# A nanobody against a Planctomycetia cupin domain

The binder covers a patch of this cupin domain protein where an aromatic stretch of strand lies among largely polar, often acidic loops. All structures and binding effects here, however plausible, are computed rather than measured.

Target sequence: MQQNLFGNIPSSLPDELIETLASGDKVRVERIVSQGHHSAEDFWYDQEEAEWVLLLKGNARLVFQDPAEAVELQPGDYVLIAAHRKHRVDWTAPDTQTIWLAVFFRESTDD

Starting nanobody: QVQLVETGGGLVQPGGSLRLSCAASGFTFSKRAMGWARQVPGKGLEWVSYIDPFGSKAYQDSVKGRFTISRDNAKSTVYLQMNSLKPEDTAVYYCATSGGRFVSDGPGTSWGQGTQVTVSS

The predicted pose of the binder on its target:
């Protein structure tokens, strides 16, 4: 029953490895593993879901719009990305694996 | 075997609209990210739009507000609605699928054959 976020990672990552760990009606939890992967030039994500993302291992840089902001992430750092906040992954460390835990959720409209 | 077949390209005047479709087969469509890239004459390949299995979307900055990606899991089809077209949108448009995000080119990406979009005044 016990699982480990640092386990079962291939040594070669031609693309980011994305794995859904748990999901519900308004929430999902993903492990994301990067190694040098980054967003395409001038390519900006605009998500319906809010995203709480924690860097567990490695290093990365996120870049945001409106307002413009760059955030350097080290292990233990997390960021809450509001729904529709435009962002991209500017850089991930190329010579180590960067392991992210991401929680995507939809804001409640009941209140 | 993964197959992606694009349709809906053509010639259109500036300011016009086109809707591209990409019919997919040979994989579990509802579990895969889908996207569109384009080959602009005289330039390299660039990503245009992306939609993951959960509806999260991304757009190239130059098309935001004009292009809308969508998917229909029941029809295994991804769409690109292109409005307010400009001459600089002229390109061959390719449908793509990947198990991950389109954050960089990778050997895990599968591509369609492309459809020509020409915007000419």
């Amino acid at each position: 029953m016990q699982q480990n976020l640092f386990g079962n990672i291939p040594s070669s990552l031609p693309d980011e490895l994305i794995e859904t760990l748990a999901s519900g009606d308004k929430v999902r939890v993903e492990r994301i593993v990067s190694q040098g992967h980054h967003s395409a030039e001038d390519f900006w994500y605009d998500q319906e879901e809010a995203e709480w993302v924690l860097l567990l291992k490695g290093n990365a840089r996120l870049v945001f719009q409106d307002p413009a902001e760059a955030v350097e992430l080290q292990p233990g750092d997390y960021v809450l990305i509001a729904a529709h906040r435009k962002h991209r992954v500017d850089w991930t460390a190329p010579d180590t694996q960067t392991i992210w835990l991401a929680v995507f959720f939809r804001e409640s409209t009941d209140d | 075997q993964v197959q992606l077949v694009e349709t809906g390209g053509g010639l259109v005047q500036p300011g016009g609209s086109l809707r591209l479709s990409c019919a997919a087969s040979g994989f579990t469509f509802s579990k895969r990210a889908m996207g569109w890239a384009r080959q602009v004459p005289g330039k390299g390949l660039e990503w245009v739009s992306y939609i993951d299995p959960f509806g999260s979307k991304a757009y190239q900055d130059s098309v935001k507000g004009r292009f809308t990606i969508s998917r229909d899991n029941a029809k295994s089809t991804v769409y690109l609605q292109m409005n307010s077209l400009k001459p600089e949108d002229t390109a061959v448009y390719y449908c793509a699928t990947s198990g991950g995000r389109f954050v960089s080119d990778g050997p895990g990406t599968s591509w369609g054959q492309g459809t020509q979009v020409t915007v000419s005044s």

Numbering is sequential along each chain, without an antibody scheme. Initially, binder K57, Y59 and D61 form backbone hydrogen bonds with target D46, W44 and D42, while binder Y50 and A58 rest against target F43 and Y45. Binder D52 and R101 form salt bridges with target R28 and E16, respectively.

Replacements are always in the binder. Each variant is compared with the parent sequence, the best design so far, which changes only where stated.

## 1. R101V + T109N

R101V + T109N is expected to hurt binding, and the model finds no reliable pose. In CDR3, R101 pairs with target E16 and lies against target I18, whereas T109 only grazes target D15. Valine has neither arginine's charge nor its reach, so the missing salt bridge is the likelier cause.

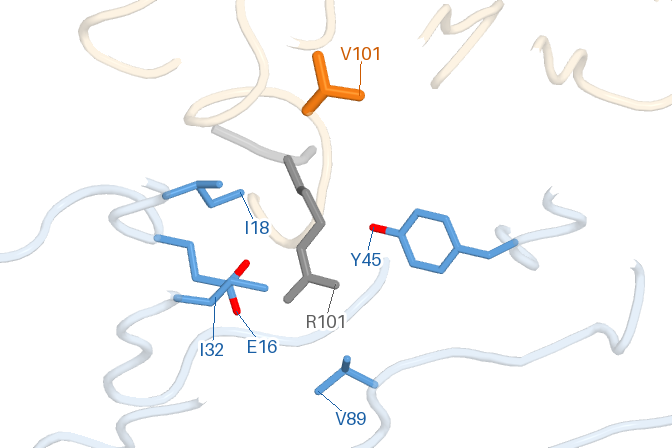
R101V near target E16, I18 and Y45, with the old side chain gray, the new one orange and target residues blue. The close-ups each come from a single predicted structure, whose polar contacts are dashed; the text goes by what most predictions agree on, which may be fewer bonds.

## 2. F54Q + T109H

With F54Q + T109H, the nanobody is less likely to bind, by the model. F54 in CDR2 lies against target R28, and aromatic rings make good partners for arginine's flat, charged end. Glutamine offers no ring, and T109 has little contact to lose, but the variant's uncertain placement leaves the cause open.

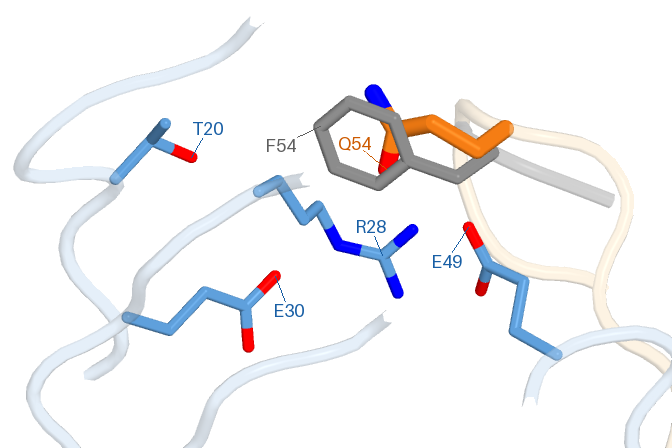
F54Q, laid onto the earlier pose, near target R28 and E49.

## 3. K57M + A58L

K57M + A58L lowers the predicted chance of binding and leaves the pose unresolved. Both positions are in CDR2. K57 bonds to target D46 through its backbone, which methionine could also do, although the positive charge is lost. Leucine may be too large for A58's place against target F43 and Y45.

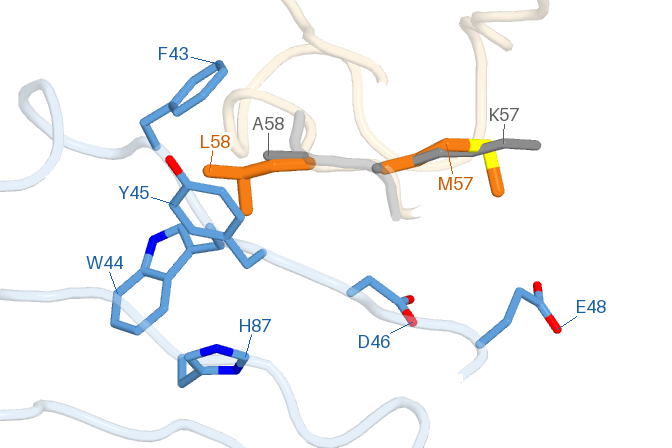
K57M + A58L, laid onto the earlier pose, near target F43, Y45 and D46.

## 4. S56N + G99K

S56N + G99K is expected to help, and becomes the parent sequence. S56 in CDR2 only skims the target. N56 rests against target Q47 and hydrogen-bonds to the backbone of target E48 and E49, as well as to the E49 side chain. An amide that both donates and accepts hydrogen bonds suits this polar loop. Position 99 in CDR3 has no lasting contact before or after, so N56 is the more visible explanation, though it is not tested alone.

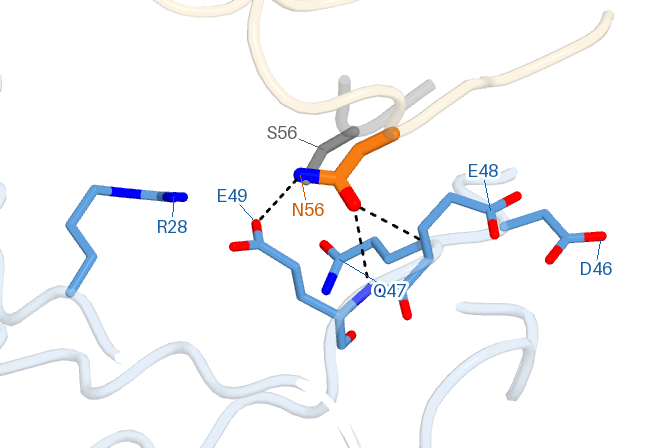
S56N beside target Q47, E48 and E49.

## 5. A58P + S104L

The model makes A58P + S104L much less likely to bind, with no dependable pose. A58 sits between two residues whose backbones pair with the target strand, and proline could distort that pairing. S104 in CDR3 has no persistent contact in the parent sequence, though leucine there may also contribute.

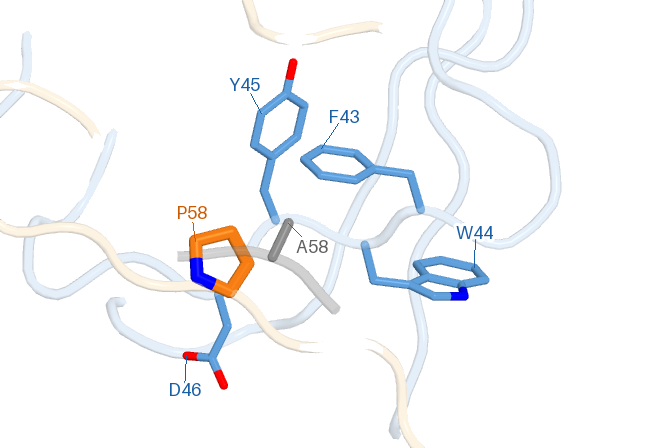
A58P beside target F43, W44, Y45 and D46.

## 6. Y50P + G55R

Y50P + G55R is expected to hurt badly. Proline removes the CDR2 ring that meets target F43 and Y45, along with a backbone hydrogen-bond donor. G55 only brushes target E48, but glycine may permit a turn that arginine strains. Without a trustworthy pose, these explanations cannot be separated.

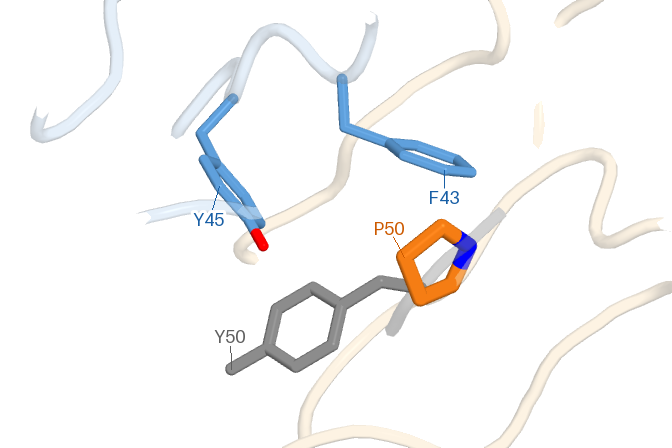
Y50P near target F43 and Y45.

## 7. F54D + G55R

For F54D + G55R, predicted binding falls sharply and the placement is unclear. In the parent sequence, F54 contacts target R28 and its backbone bonds to target R106. Aspartate might seem a good partner for arginine, but it removes the ring and brings negative charge near target E49. G55R remains a second suspect.

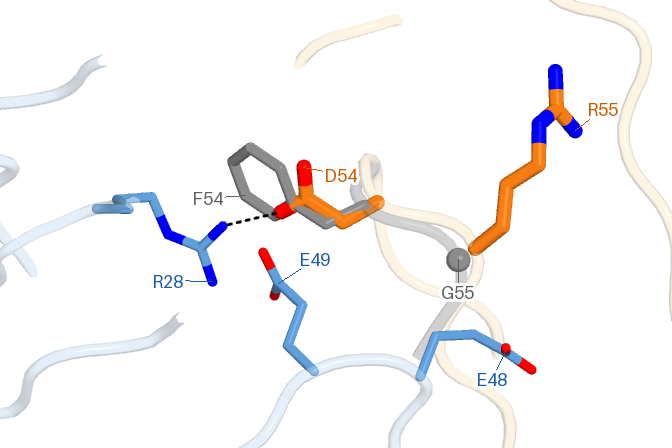
F54D + G55R near target R28, E48 and E49.

## 8. K99G + S104T

K99G + S104T is less likely to bind, by the model. The restored G99 bonds through its backbone to target D15, binder S98 also gains a bond to D15, and position 104 still makes no stable contact. However, binder N56 loses its bonds to the backbone of target E48 and E49, and binder G108 loses its bond to D15. Residues without direct contacts may still influence how the loops sit.

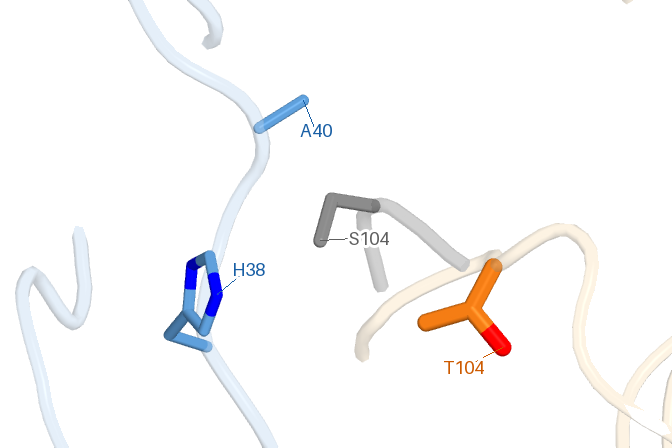
S104T near target H38 and A40.

## 9. G100S + V103F

G100S + V103F leaves predicted binding about the same and is not kept. In CDR3, position 100 shifts from grazing target E16 and I18 to grazing target D15 and E16, while neither side chain at 103 holds a contact. Binder R101 trades its salt bridge with E16 for contact with target F104, so that bridge appears replaceable.

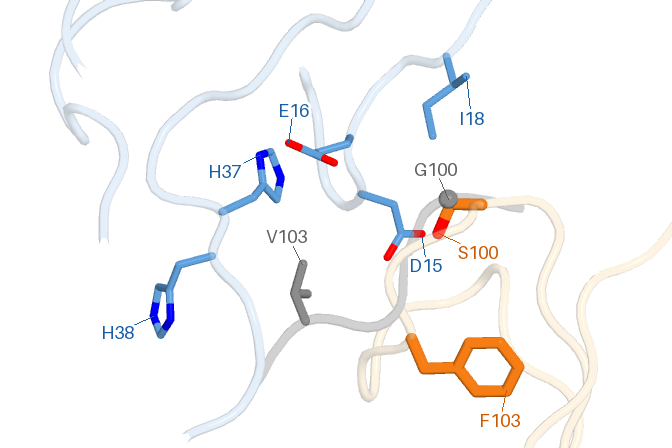
G100S + V103F near target D15, E16, I18 and H37.

## 10. A58D + G108T

A58D + G108T is expected to do considerable harm, and no convincing complex emerges. Aspartate puts a charge against target F43 and Y45, where shedding water would be costly. Threonine restricts the CDR3 backbone at G108, which hydrogen-bonds to target D15 in the parent sequence.

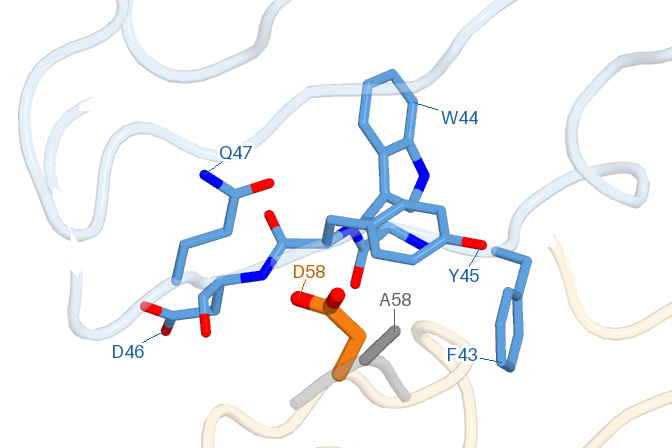
A58D, laid onto the earlier pose, near target F43, Y45 and D46.

## 11. Y50L + A58V

Y50L + A58V is far less likely to bind, by the model, which cannot settle on a pose. Both original residues meet target F43 and Y45, and both replacements are hydrophobic. Shape probably matters here: leucine lacks tyrosine's flat face, and branched valine needs more room than alanine.

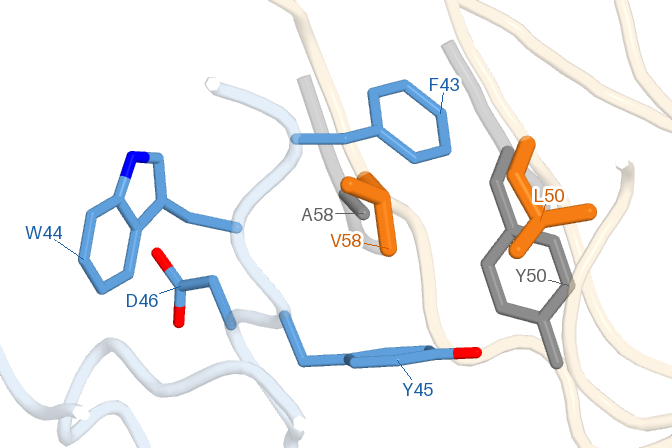
Y50L + A58V against target F43 and Y45.

## 12. G55Y + G108Y

G55Y + G108Y brings a large predicted loss, with no secure placement. Large rings replace two glycines, one at the edge of target E48 and one bonded to target D15. Either site may lack room or need a backbone shape that glycine adopts most easily.

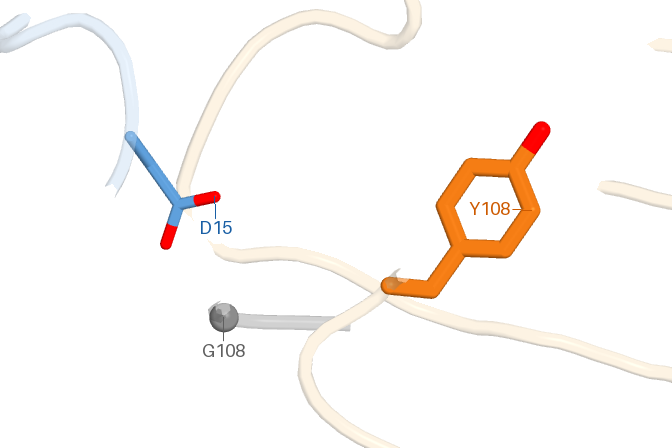
G108Y, laid onto the earlier pose, near target D15.

## 13. F54L + G108F

Combining F54L + G108F is expected to hurt greatly. Leucine keeps position 54 hydrophobic but offers target R28 no aromatic face, while phenylalanine may disturb the backbone bond from position 108 to target D15. The pose is too uncertain to tell which matters more.

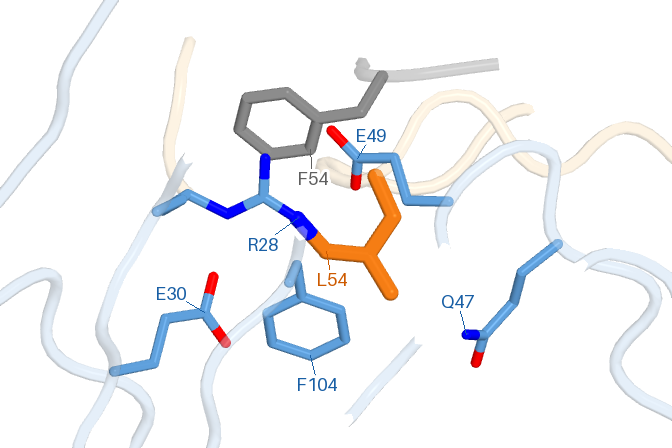
F54L near target R28, E30 and E49.

## 14. S98M + V103S

With S98M + V103S, binding is much less likely, by the model, and the pose is undetermined. In the parent sequence, S98 only skims target D15 and V103 has no regular contact. These contacts do not explain the loss, although CDR3 may change shape.

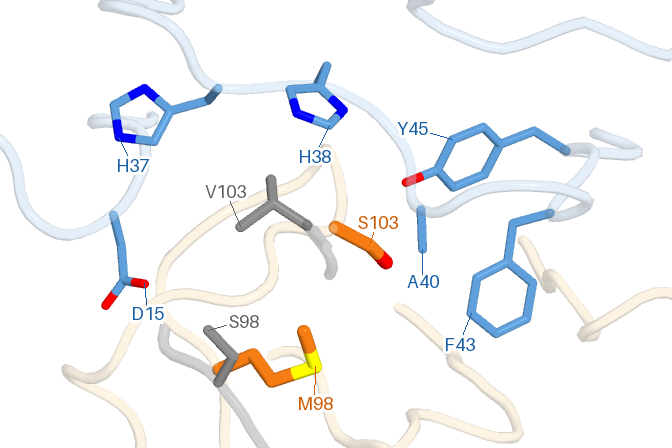
S98M + V103S near target D15, H37, H38 and A40.

## 15. F54K + T109S

F54K + T109S is expected to hurt severely and yields no credible pose. Lysine replaces the ring beside target R28 with a like charge. Serine is a modest change at a position that hardly reaches target D15, so F54K is the stronger suspect.

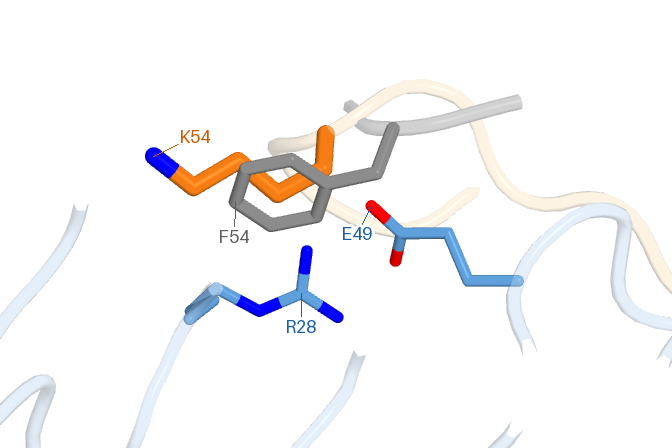
F54K near target R28 and E49.

## 16. F54L + G100S

The predicted chance of binding drops steeply for F54L + G100S, and the complex is poorly defined. G100 only grazes target E16 and I18, and serine there is tolerated alongside V103F in variant 9. That points toward the loss of the ring against target R28.

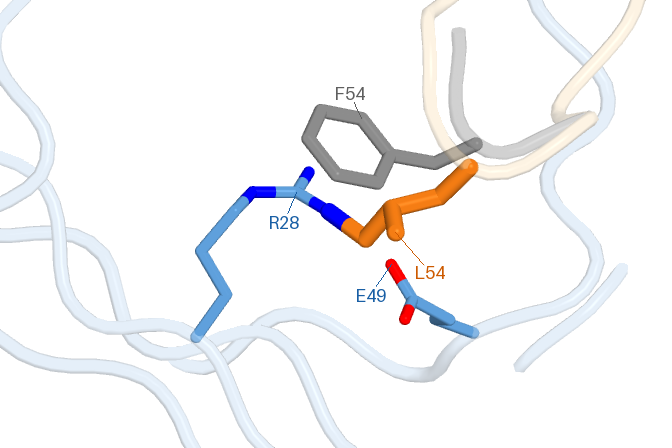
F54L beside target R28 and E49.

## 17. F54Y + P107G

F54Y + P107G is more likely to bind, by the model, and becomes the parent sequence. Y54 keeps the contact with target R28 and the backbone bond to target R106, and also reaches target E49. Tyrosine preserves the ring while adding a polar tip suited to these charged neighbours. In CDR3, G107 gives up proline's firm contact with target P14 and only brushes P14 and D15. Either replacement may contribute to the gain.

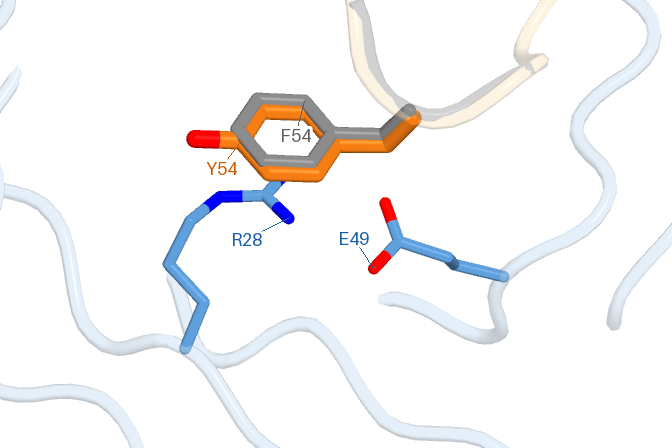
F54Y beside target R28 and E49.

## 18. G107R + T109H

G107R + T109H is expected to help and is carried forward as the parent sequence. R107 replaces glycine's glancing contacts with a hydrogen bond to the backbone of target Q35, a natural role for a long donor side chain. H109, like threonine, only grazes target D15, and binder D61 loses some packing against target D42. The new bond plausibly explains the gain, though R107 is not tested alone.

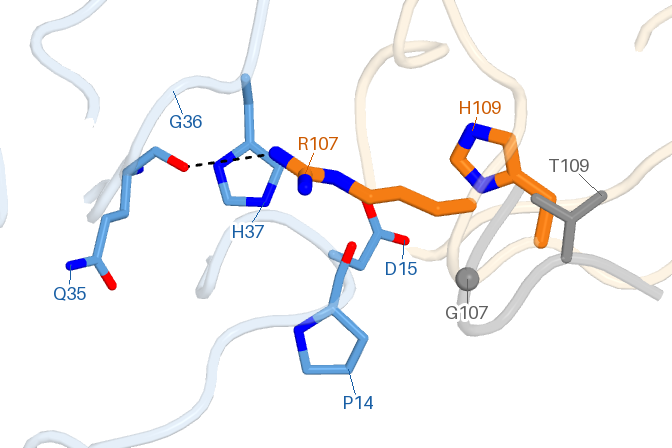
G107R + T109H near target P14, D15 and Q35.

## 19. Y54F + N56Q

Y54F + N56Q is far less likely to bind, by the model. F54 keeps target R28 but loses target E49 and R106. Q56 lies against target Y45 and Q47 and bonds to Q47, giving up asparagine's bonds to target E48 and E49. Binder R101 also loses contact with Y45, and relieving the like-charge approach of binder D52 to E49 does not compensate. Since earlier parent sequences tolerate F54, glutamine's extra length is a likely problem.

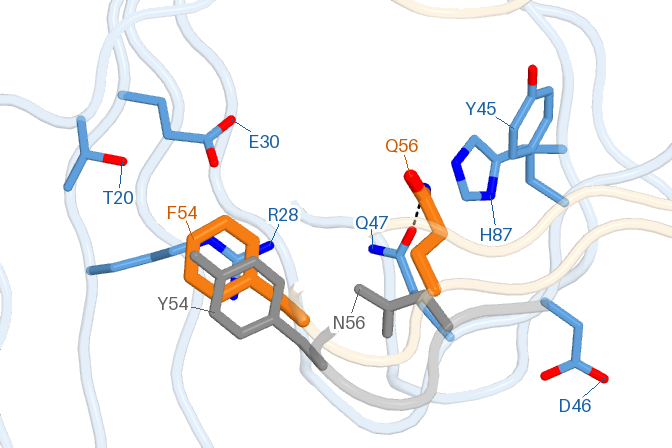
Y54F + N56Q near target R28, Y45 and Q47.

## What this target wants from a binder

The best design is variant 18, which differs from the start by F54Y + S56N + G99K + P107R + T109H. It is much more likely to bind, by the model, and its predicted interface is well defined.

Final nanobody: QVQLVETGGGLVQPGGSLRLSCAASGFTFSKRAMGWARQVPGKGLEWVSYIDPYGNKAYQDSVKGRFTISRDNAKSTVYLQMNSLKPEDTAVYYCATSKGRFVSDGRGHSWGQGTQVTVSS

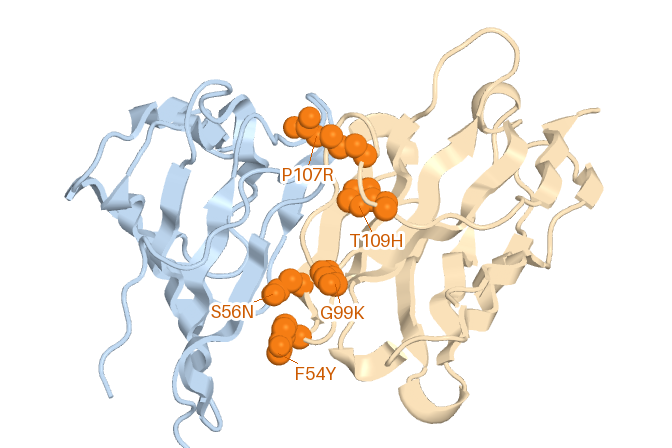
The final complex, with the target pale blue, the binder pale orange and side chains that differ from the start as orange spheres.

The predictions favor preserving the backbone pairing of binder K57, Y59 and D61 with target D46, W44 and D42. Beside it, target F43 and Y45 appear to suit an aromatic ring at binder position 50 and a small alanine at 58, with binder W47 and F102 also covering F43.

At the polar edge, the model favors an aromatic residue at binder position 54 against target R28, with tyrosine also reaching target E49, and a short amide at 56 for the target's E48–E49 backbone. In CDR3, the best design uses R101 to pair with target E16, R107 to reach the backbone of target Q35, and S104 to bond backbone to backbone with target H38.

The predictions argue against non-aromatic residues at binder positions 50 and 54, anything larger than alanine at 58, a longer amide at 56, and replacing the glycines at 55 and 108. Because every variant changes two residues, these preferences remain inferences from the overall pattern.